# Minibinder designs against a Bacillus carbonate dehydratase

The target is a carbonate dehydratase from Bacillus, possibly a single domain of it, and the binder is a 68-residue minibinder.

Target sequence: MIGDVRIKDNVYVAPNVSIRADEGTPFYISSNTNLQDGVILHGLLNKYVSDGDKEYSIYIGNEVSVTHGALIHGPCYIGNKVFVGFKSIVYNAIIGEGTFISYNAVVTNGVRVSTNRFVPPGANIDTQEKADALFRVPKDDEEFAREVQRVNQEFPASYNLLFGSHRCSCGMPYNH

Starting design: QREIKLKRDEDHPILRADYEINSDGRVVVWVQYKNPKEIYAEVILFKTYEDLLANPEVVEELRKQGAL

Computed backbone of the complex, before any changes:
């Protein structure tokens, strides 16, 4: 992990995750979010998410799942309870709360995906018209995303990492 | 929140702007800007709808877009 990365409570970071706030900085990663194996976070200097006090290259909300091999490249905003599927790319995009991005999908080119939408496997969402045409997340995918969250929050204490504070959880301390 | 200024200029006009209120009451304003190769987005977060309404430049743009 390189640069100014602001991590809140109960964030899980799997092996081989690359978090690089060395170009676009800072990053914000909110509570109960999990970053699975092979995930890459990297930002751009000049395009930000503002919360009124600070600007962020990457902003990730609460209870987000960023799953195996996904690339989150700033500038981007990822709303609460979003699911980012295996090997998907979110770059220069806004992902509304509760949206489910399936496997091997791309969301880019400044588009905004509304709340609770479904980005199908292999989709290339690179126009606002495509983003506006997305269906709502199916029940089965919504349940799968909740199960991924439940499993990651119920991992043995040895796998449950806490960030953004000086606390150490169960023998897997974050670098303080 | 301090007053927010939008990042438009002659070469990067605003294409779209809108907002959404999350389940926790936070307001997500998004603004799309054009450049020669791609569209890029800016996001402005407000704690409440009242905080959004207190920002005159953002409100003016949302009204121009028909979002308010």
């Amino acid at each position: 992990m390189i640069g100014d990365v602001r991590i809140k409570d109960n964030v899980y970071v799997a092996p081989n995750v690359s978090i690089r706030a060395d170009e676009g900085t800072p990053f914000y990663i909110s509570s109960n979010t999990n970053l699975q194996d092979g995930v890459i976070l990297h930002g751009l200097l000049n395009k930000y998410v503002s919360d009124g006090d600070k600007e962020y290259s990457i902003y990730i909300g609460n209870e987000v799942s960023v799953t195996h091999g996904a690339l989150i490249h700033g500038p981007c905003y990822i709303g609460n309870k979003v699911f980012v599927g295996f090997k998907s790319i979110v770059y220069n995009a806004i992902i509304g709360e509760g949206t489910f991005i399936s496997y091997n999908a791309v969301v880019t080119n400044g588009v905004r995906v509304s709340t609770n939408r479904f980005v199908p496997p292999g989709a290339n969402i690179d126009t606002q018209e495509k983003a506006d045409a997305l269906f709502r997340v199916p029940k089965d995918d919504e349940e799968f995303a909740r199960e991924v969250q439940r499993v990651n929050q119920e991992f043995p204490a040895s796998y449950n990492l806490l960030f953004g504070s000086h606390r150490c959880s169960c023998g897997m301390p974050y670098n303080h | 929140q301090r007053e927010i200024k939008l990042k438009r200029d002659e070469d990067h006009p605003i294409l779209r702007a809108d907002y959404e209120i999350n389940s926790d009451g936070r307001v997500v304003v998004w603004v799309q800007y054009k450049n020669p190769k791609e569209i890029y987005a800016e996001v402005i977060l407000f704690k409440t709808y009242e905080d959004l309404l207190a920002n005159p430049e953002v409100v003016e743009e949302l009204r121009k877009q028909g979002a308010l």

Every structure and effect on binding described here is computed, not measured.

The starting design lays its third strand along the target. Binder V43 and L45 pair backbones with target S50, while binder I39 pairs with target G110. Binder V28, W30, A41, V43 and L45 cover a largely hydrophobic patch around target V49, Y77 and I94. Salt bridges at the edges include binder K7 to target E55 and binder E20 to target R112.

Each trial edits the working design, the best binder so far, and its edits carry forward only where stated. Edits come in groups, so explanations are inferences.

Trial 1. Next to the starting design, the I4V/N22D/E38Q/I39V variant is predicted to bind better. In the third strand, V39 keeps a backbone hydrogen bond to target N92 but loses target N109, and Q38 gives up the salt bridge to target K47. D22 brings like charge near target E97, and V4 makes no steady contact. The gain may lie elsewhere: binder R16, D24 and Y40 pick up target D132, N62 and Y48, respectively. This becomes the working design.

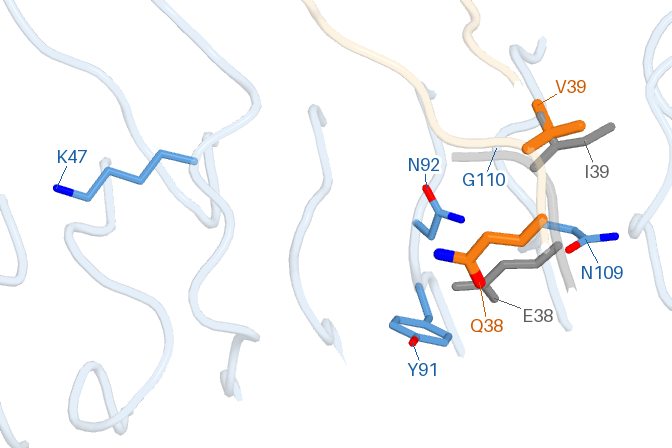
Binder edits I39V and E38Q near target K47, N92, N109 and G110, with old side chains gray, new ones orange and target residues blue. Here and below, any dashes link polar atoms that lie close in one sampled model; a bond that most other predictions lack is treated as absent in the text.

Trial 2. Consider K7R/D9S/E57D, which tends to improve predicted binding. Binder K7, in a loop, only rests against target Y48. R7 keeps that contact, hydrogen-bonds to the backbone of target K47 and forms a salt bridge with target E55, plausibly because its broad guanidinium group can serve several partners. Binder positions 9 and 57 make no steady contact before or after. All three edits carry forward.

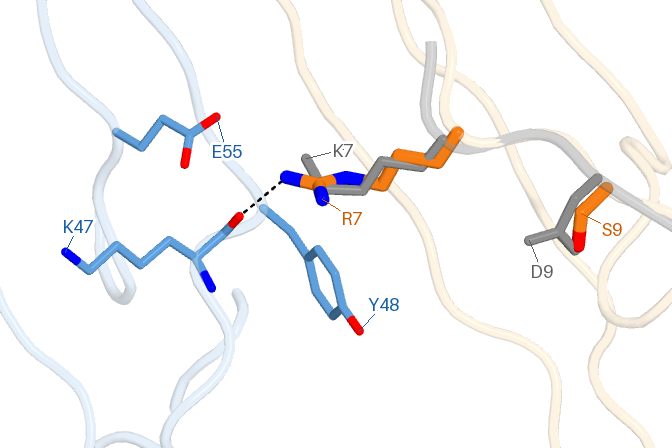
Binder edits K7R and D9S, with target K47, Y48 and E55.

Trial 3. The R7H/R16W/E20I/E42K change seems, in the model, to hurt badly. The shorter H7 loses all the arginine's contacts, and I20, in the first strand, cannot keep the salt bridge to target R112. Binder W16 trades target Q128 for R112, and K42 settles against target Y48. The new packing apparently does not repay the lost polar contacts.

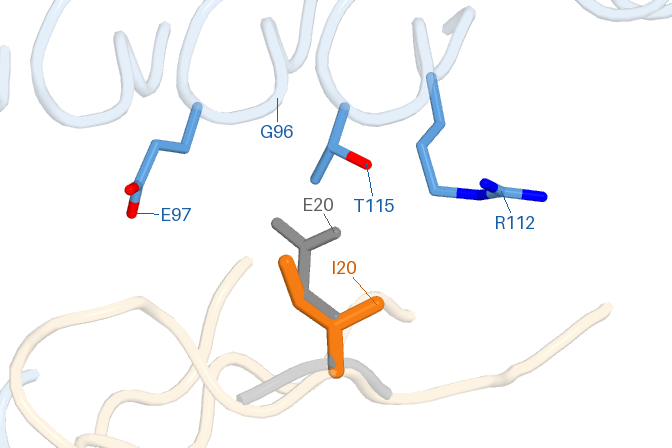
Binder edit E20I, with target G96, E97, R112 and T115.

Trial 4. Terminal and third-strand edits Q1W/V39S/I44Y in the binder are predicted to weaken binding sharply. W1 adds contact with target D51, and Y44 leans on target S50. However, the small, polar S39 loses valine's hold on target N92 and G110, and binder R7 lets go of target K47 and Y48. Those losses may outweigh the added aromatic surface.

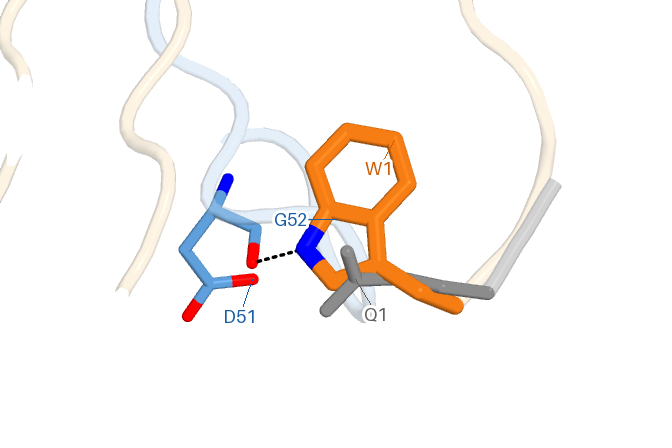
Binder edit Q1W, with target D51 and G52.

Trial 5. The predicted affinity conferred by R16K/E20Y/Q32M/Y40F trails that of the working design. Y20 exchanges the salt bridge to target R112 for contacts with target G96, E97 and T115. In the second strand, M32 touches target Q128 but lacks the amide that hydrogen-bonded to it and to target G110. K16 adds a salt bridge to target D132, and F40 stays on target Y48, so binder positions 20 and 32 are the likelier costs.

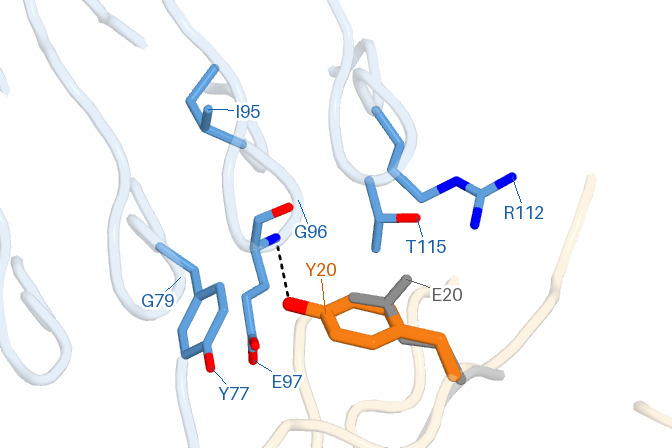
Binder edit E20Y, with target G96, E97, R112 and T115.

Trial 6. Next to the working design, the Q1K/R2Y/Y40Q/E42K variant is expected to bind far worse. In the third strand, Q40 adds a hydrogen bond to target Y48, and K42 forms a salt bridge with target E55. Binder positions 1 and 2 leave target G52, and binder R7 loses target K47 and Y48. A new positive charge near the arginine's site could be unsettling it.

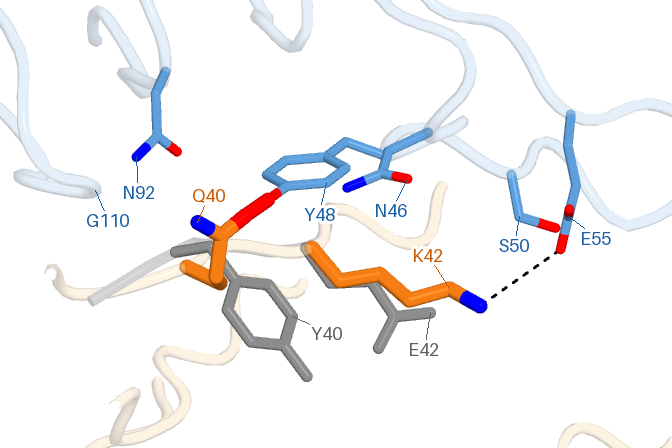
Binder edits Y40Q and E42K, with target Y48, S50, E55 and N92.

Trial 7. Consider R16K/V39T/A41P/E42F, which tends to worsen modelled binding. T39, branched like valine, keeps its contacts. P41 exchanges target G110 for P75, and F42 lies against target Y48 and S50. K16 loses target Q128, while binder R7 again leaves target K47 and Y48 and binder L45 leaves target D51. Proline also removes a backbone NH, which may suit this strand poorly.

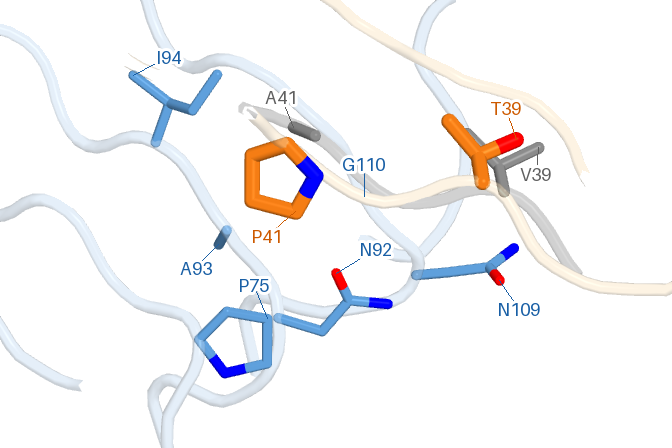
Binder edits A41P and V39T, with target P75, N92, I94 and G110.

Trial 8. The E20R/V28T/A41L change appears to hurt predicted binding greatly. R20 turns the salt bridge with target R112 into a meeting of like charges, the clearest liability. T28 still sits on target Y77, and the bulkier L41 reaches target N92 and A93 as well as I94 and G110. Elsewhere, binder D24 loses its hydrogen bonds to target N62 and N80.

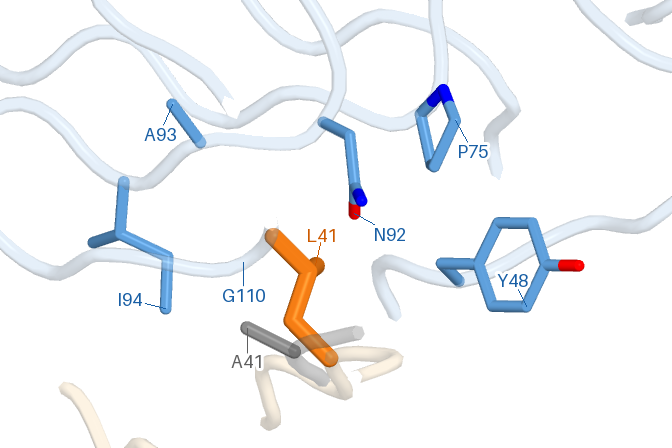
Binder edit A41L, with target N92, A93, I94 and G110.

Trial 9. Strand edits V28G/Q32N/E42P in the binder weaken computed binding by a wide margin. G28 has no side chain to cover target Y77. N32, one carbon shorter than glutamine, reaches neither target G110 nor Q128. P42 only grazes target Y48, much as glutamate did, but may distort the strand. Binder R7 and R16 also lose contacts.

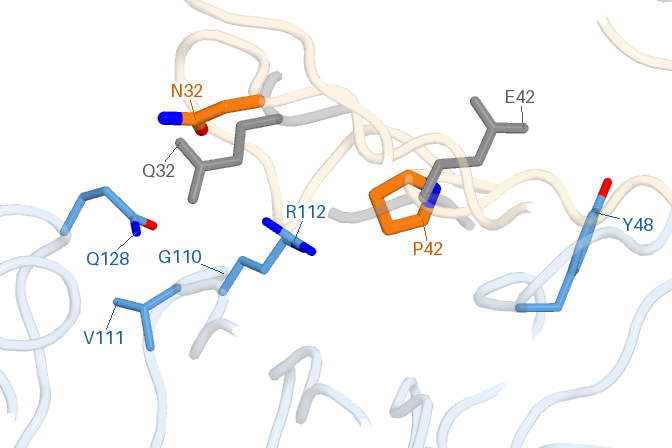
Binder edits Q32N and E42P, with target Y48, G110 and Q128.

Trial 10. The predicted affinity of D24N/V28A/Q32N/V39E falls far short of the working design's. In its loop, the neutral N24 loses aspartate's hydrogen bonds to target N62 and N80, and A28 only brushes target Y77. N32 holds target G110 this time but still misses Q128. E39 keeps the backbone bond to target N92 without packing against G110. Several footholds loosen together, which probably explains the drop.

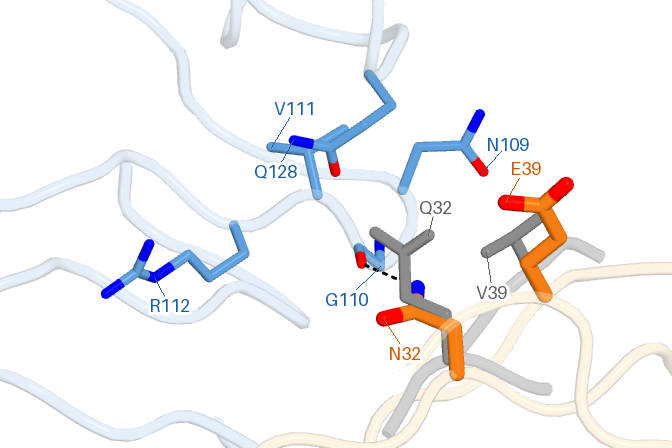
Binder edits Q32N and V39E, with target N109, G110 and Q128.

Trial 11. Next to the working design, the Q1L/Q32H/E42I variant is modelled to bind much worse. H32 bonds to the backbone of target G110 but not to Q128, suggesting that the ring cannot bridge them as glutamine does. L1 leaves target G52. I42 gains packing on target Y48, while binder R7 loses both that ring and target K47.

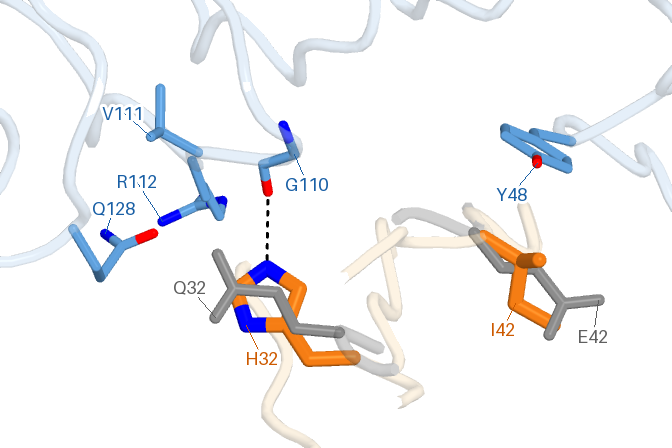
Binder edits Q32H and E42I, with target Y48, G110 and Q128.

Trial 12. Consider R7Y/D24R/I44S, which tends to lower predicted affinity. Y7 keeps none of the arginine's contacts with target K47, Y48 and E55. R24 rests on target N62, but its hydrogen bonds to that residue and to target N80 are gone. S44 skims target S50 just as isoleucine did, so the two loop edits are the likelier causes.

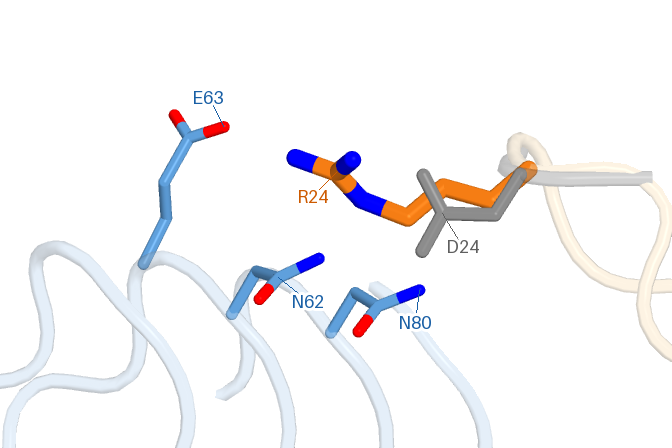
Binder edit D24R, with target N62, E63 and N80.

Trial 13. The R7F/W30E/Y40T change seems to hurt in the prediction. In the second strand, E30 retains tryptophan's packing on target I94 and R112 and adds a salt bridge to the latter, though binder R16 now sits near that same positive charge. F7 makes no steady contact and the small T40 leaves target Y48, so that ring loses both partners, a plausible cost.

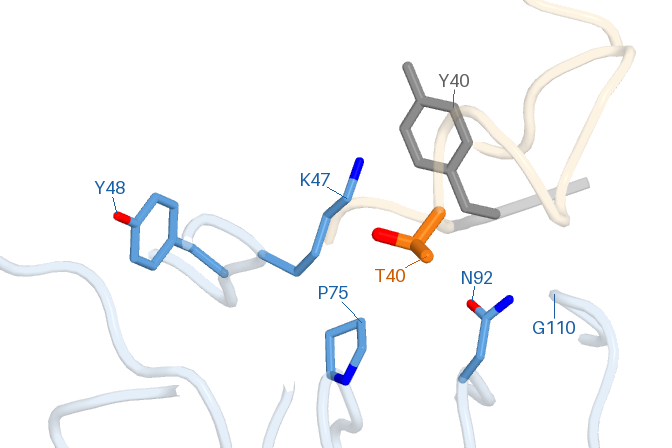
Binder edit Y40T, with target K47, Y48 and N92.

Trial 14. Loop and strand edits R7F/R26V/A41I in the binder are expected to weaken binding. F7 again finds no partner, and V26, in the second strand, cannot make arginine's hydrogen bond to target Y59. I41 adds contact with target P75 and A93, but its neighbor, binder Y40, comes off target Y48. The extra bulk may shift the strand.

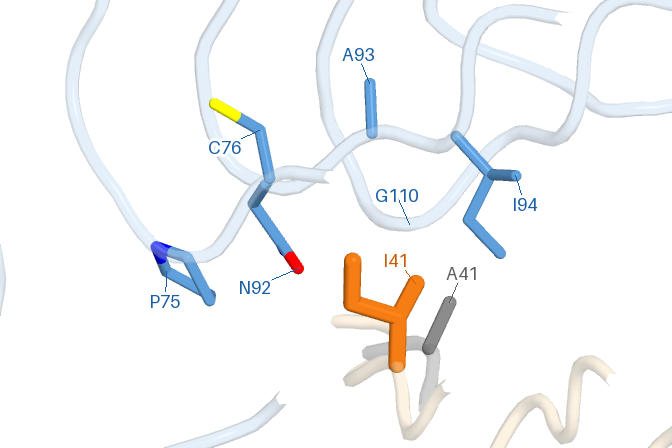
Binder edit A41I, with target P75, A93, I94 and G110.

Trial 15. The computed affinity of R16K/R26E/E42D/L45R lags far behind that of the working design. R45 keeps the backbone pairing with target S50 and hydrogen-bonds to target Y59 and Y77, but gives up leucine's packing on target D51 and Y77. E26 loses target Y59, K16 loses target Q128, and D42 changes little. A charge may be a poor substitute for hydrophobic cover on these tyrosines.

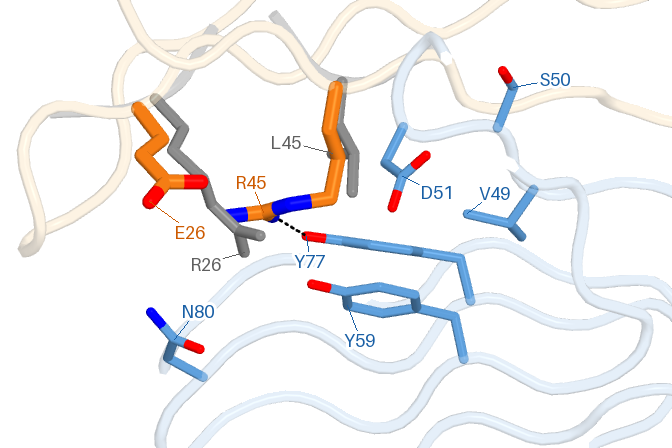
Binder edits L45R and R26E, with target S50, D51, Y59 and Y77.

Trial 16. Next to the working design, the R2E/R8K/H12N variant is predicted to bind better. Binder R2 only grazes target G52 beforehand, and none of the three new loop residues touches the target steadily. Binder A41 even loses target G110. The contacts do not explain the gain. This becomes the working design.

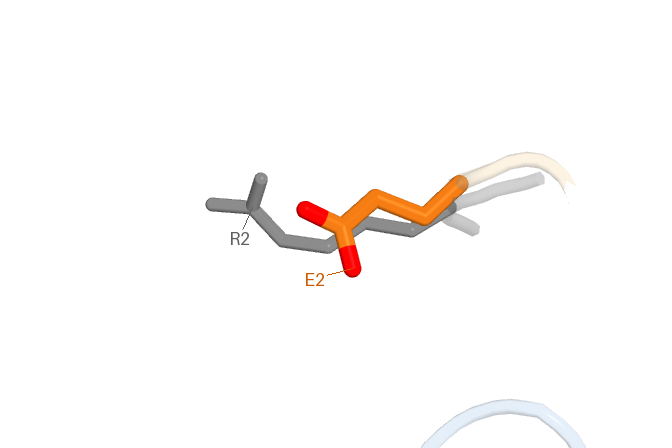
Binder edit R2E, with no target residue close enough to be drawn.

Trial 17. Consider E2R/A41V/Y49F, which tends to worsen computed binding. The restored R2 hydrogen-bonds to target S50, and V41 adds target A93 and G110 to alanine's contact with I94. Binder position 49, in a helix, stays out of contact, while binder E42 loses its packing on target Y48. Crowding at position 41 or the reversal at position 2 could be responsible, but neither is isolated.

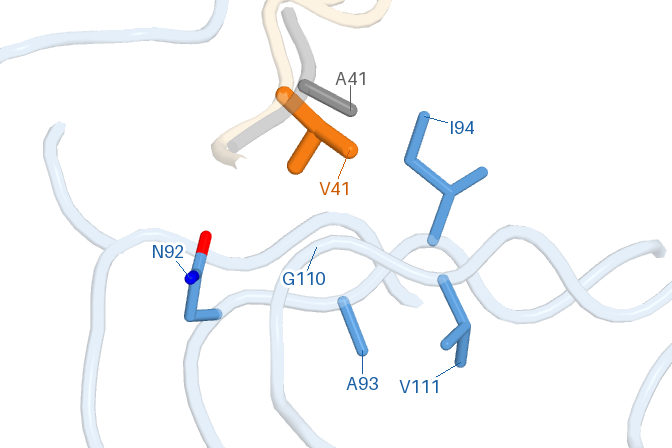
Binder edit A41V, with target A93, I94 and G110.

Trial 18. The R7L/S23K/Q32S/Y40L change appears to do heavy damage to predicted binding. L7 loses target K47 and Y48, K23 loses serine's hydrogen bonds to target N80 and E97, and S32 reaches neither target G110 nor Q128. The binder shifts, with L40 pairing backbones with target Y48 and lying against target V49, N92, A93 and I94. Losing so many polar anchors probably lets it slide.

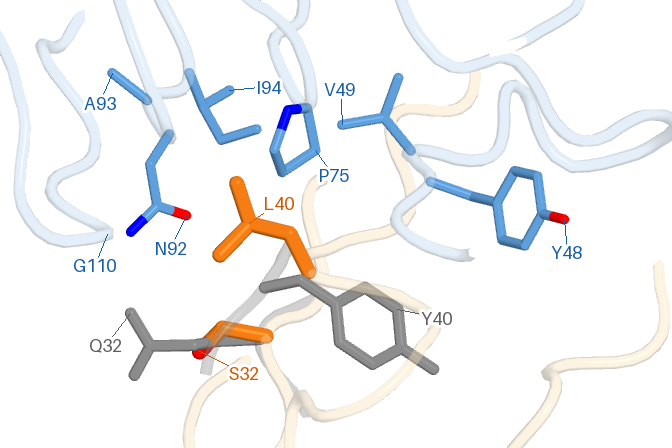
Binder edits Y40L and Q32S, with the old binder laid onto the new pose, near target Y48, V49, I94 and G110.

The best design is that of trial 16, carrying R2E/I4V/K7R/R8K/D9S/H12N/N22D/E38Q/I39V/E57D. It is predicted to bind far better than the start, with a confidently modelled interface.

Final design: QEEVKLRKSEDNPILRADYEIDSDGRVVVWVQYKNPKQVYAEVILFKTYEDLLANPDVVEELRKQGAL

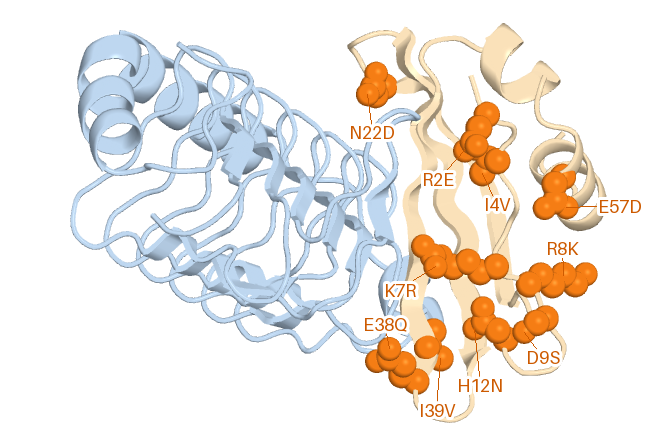
The whole final complex, with the target pale blue, the binder pale orange and side chains that differ from the start as orange spheres.

The predictions favor a binder strand that pairs with the backbone of target Y48 and S50, with binder V43, L45 and V28 giving hydrophobic cover around target V49, Y59, Y77 and I94. They favor valine at binder position 39 against target G110, and a small alanine at 41, where every larger residue tried belongs to a weaker design. Binder Y40 lies on target Y48, and W30 on target R112.

Around that core, they favor polar side chains of the right reach and charge: binder R7 for target K47 and Y48, R16 for target Q128 and D132, E20 for target R112, S23 and D24 for target E97, N80 and N62, R26 for target Y59, and Q32 to bridge target G110 and Q128.

They disfavor positive charge facing target R112, shrinking binder V28, and replacing R7 or Q32. Added contacts alone are a poor guide, since many designs that gain packing also dislodge binder R7 and are predicted to bind worse. No edit is tested alone, so these preferences remain inferences from groups of edits.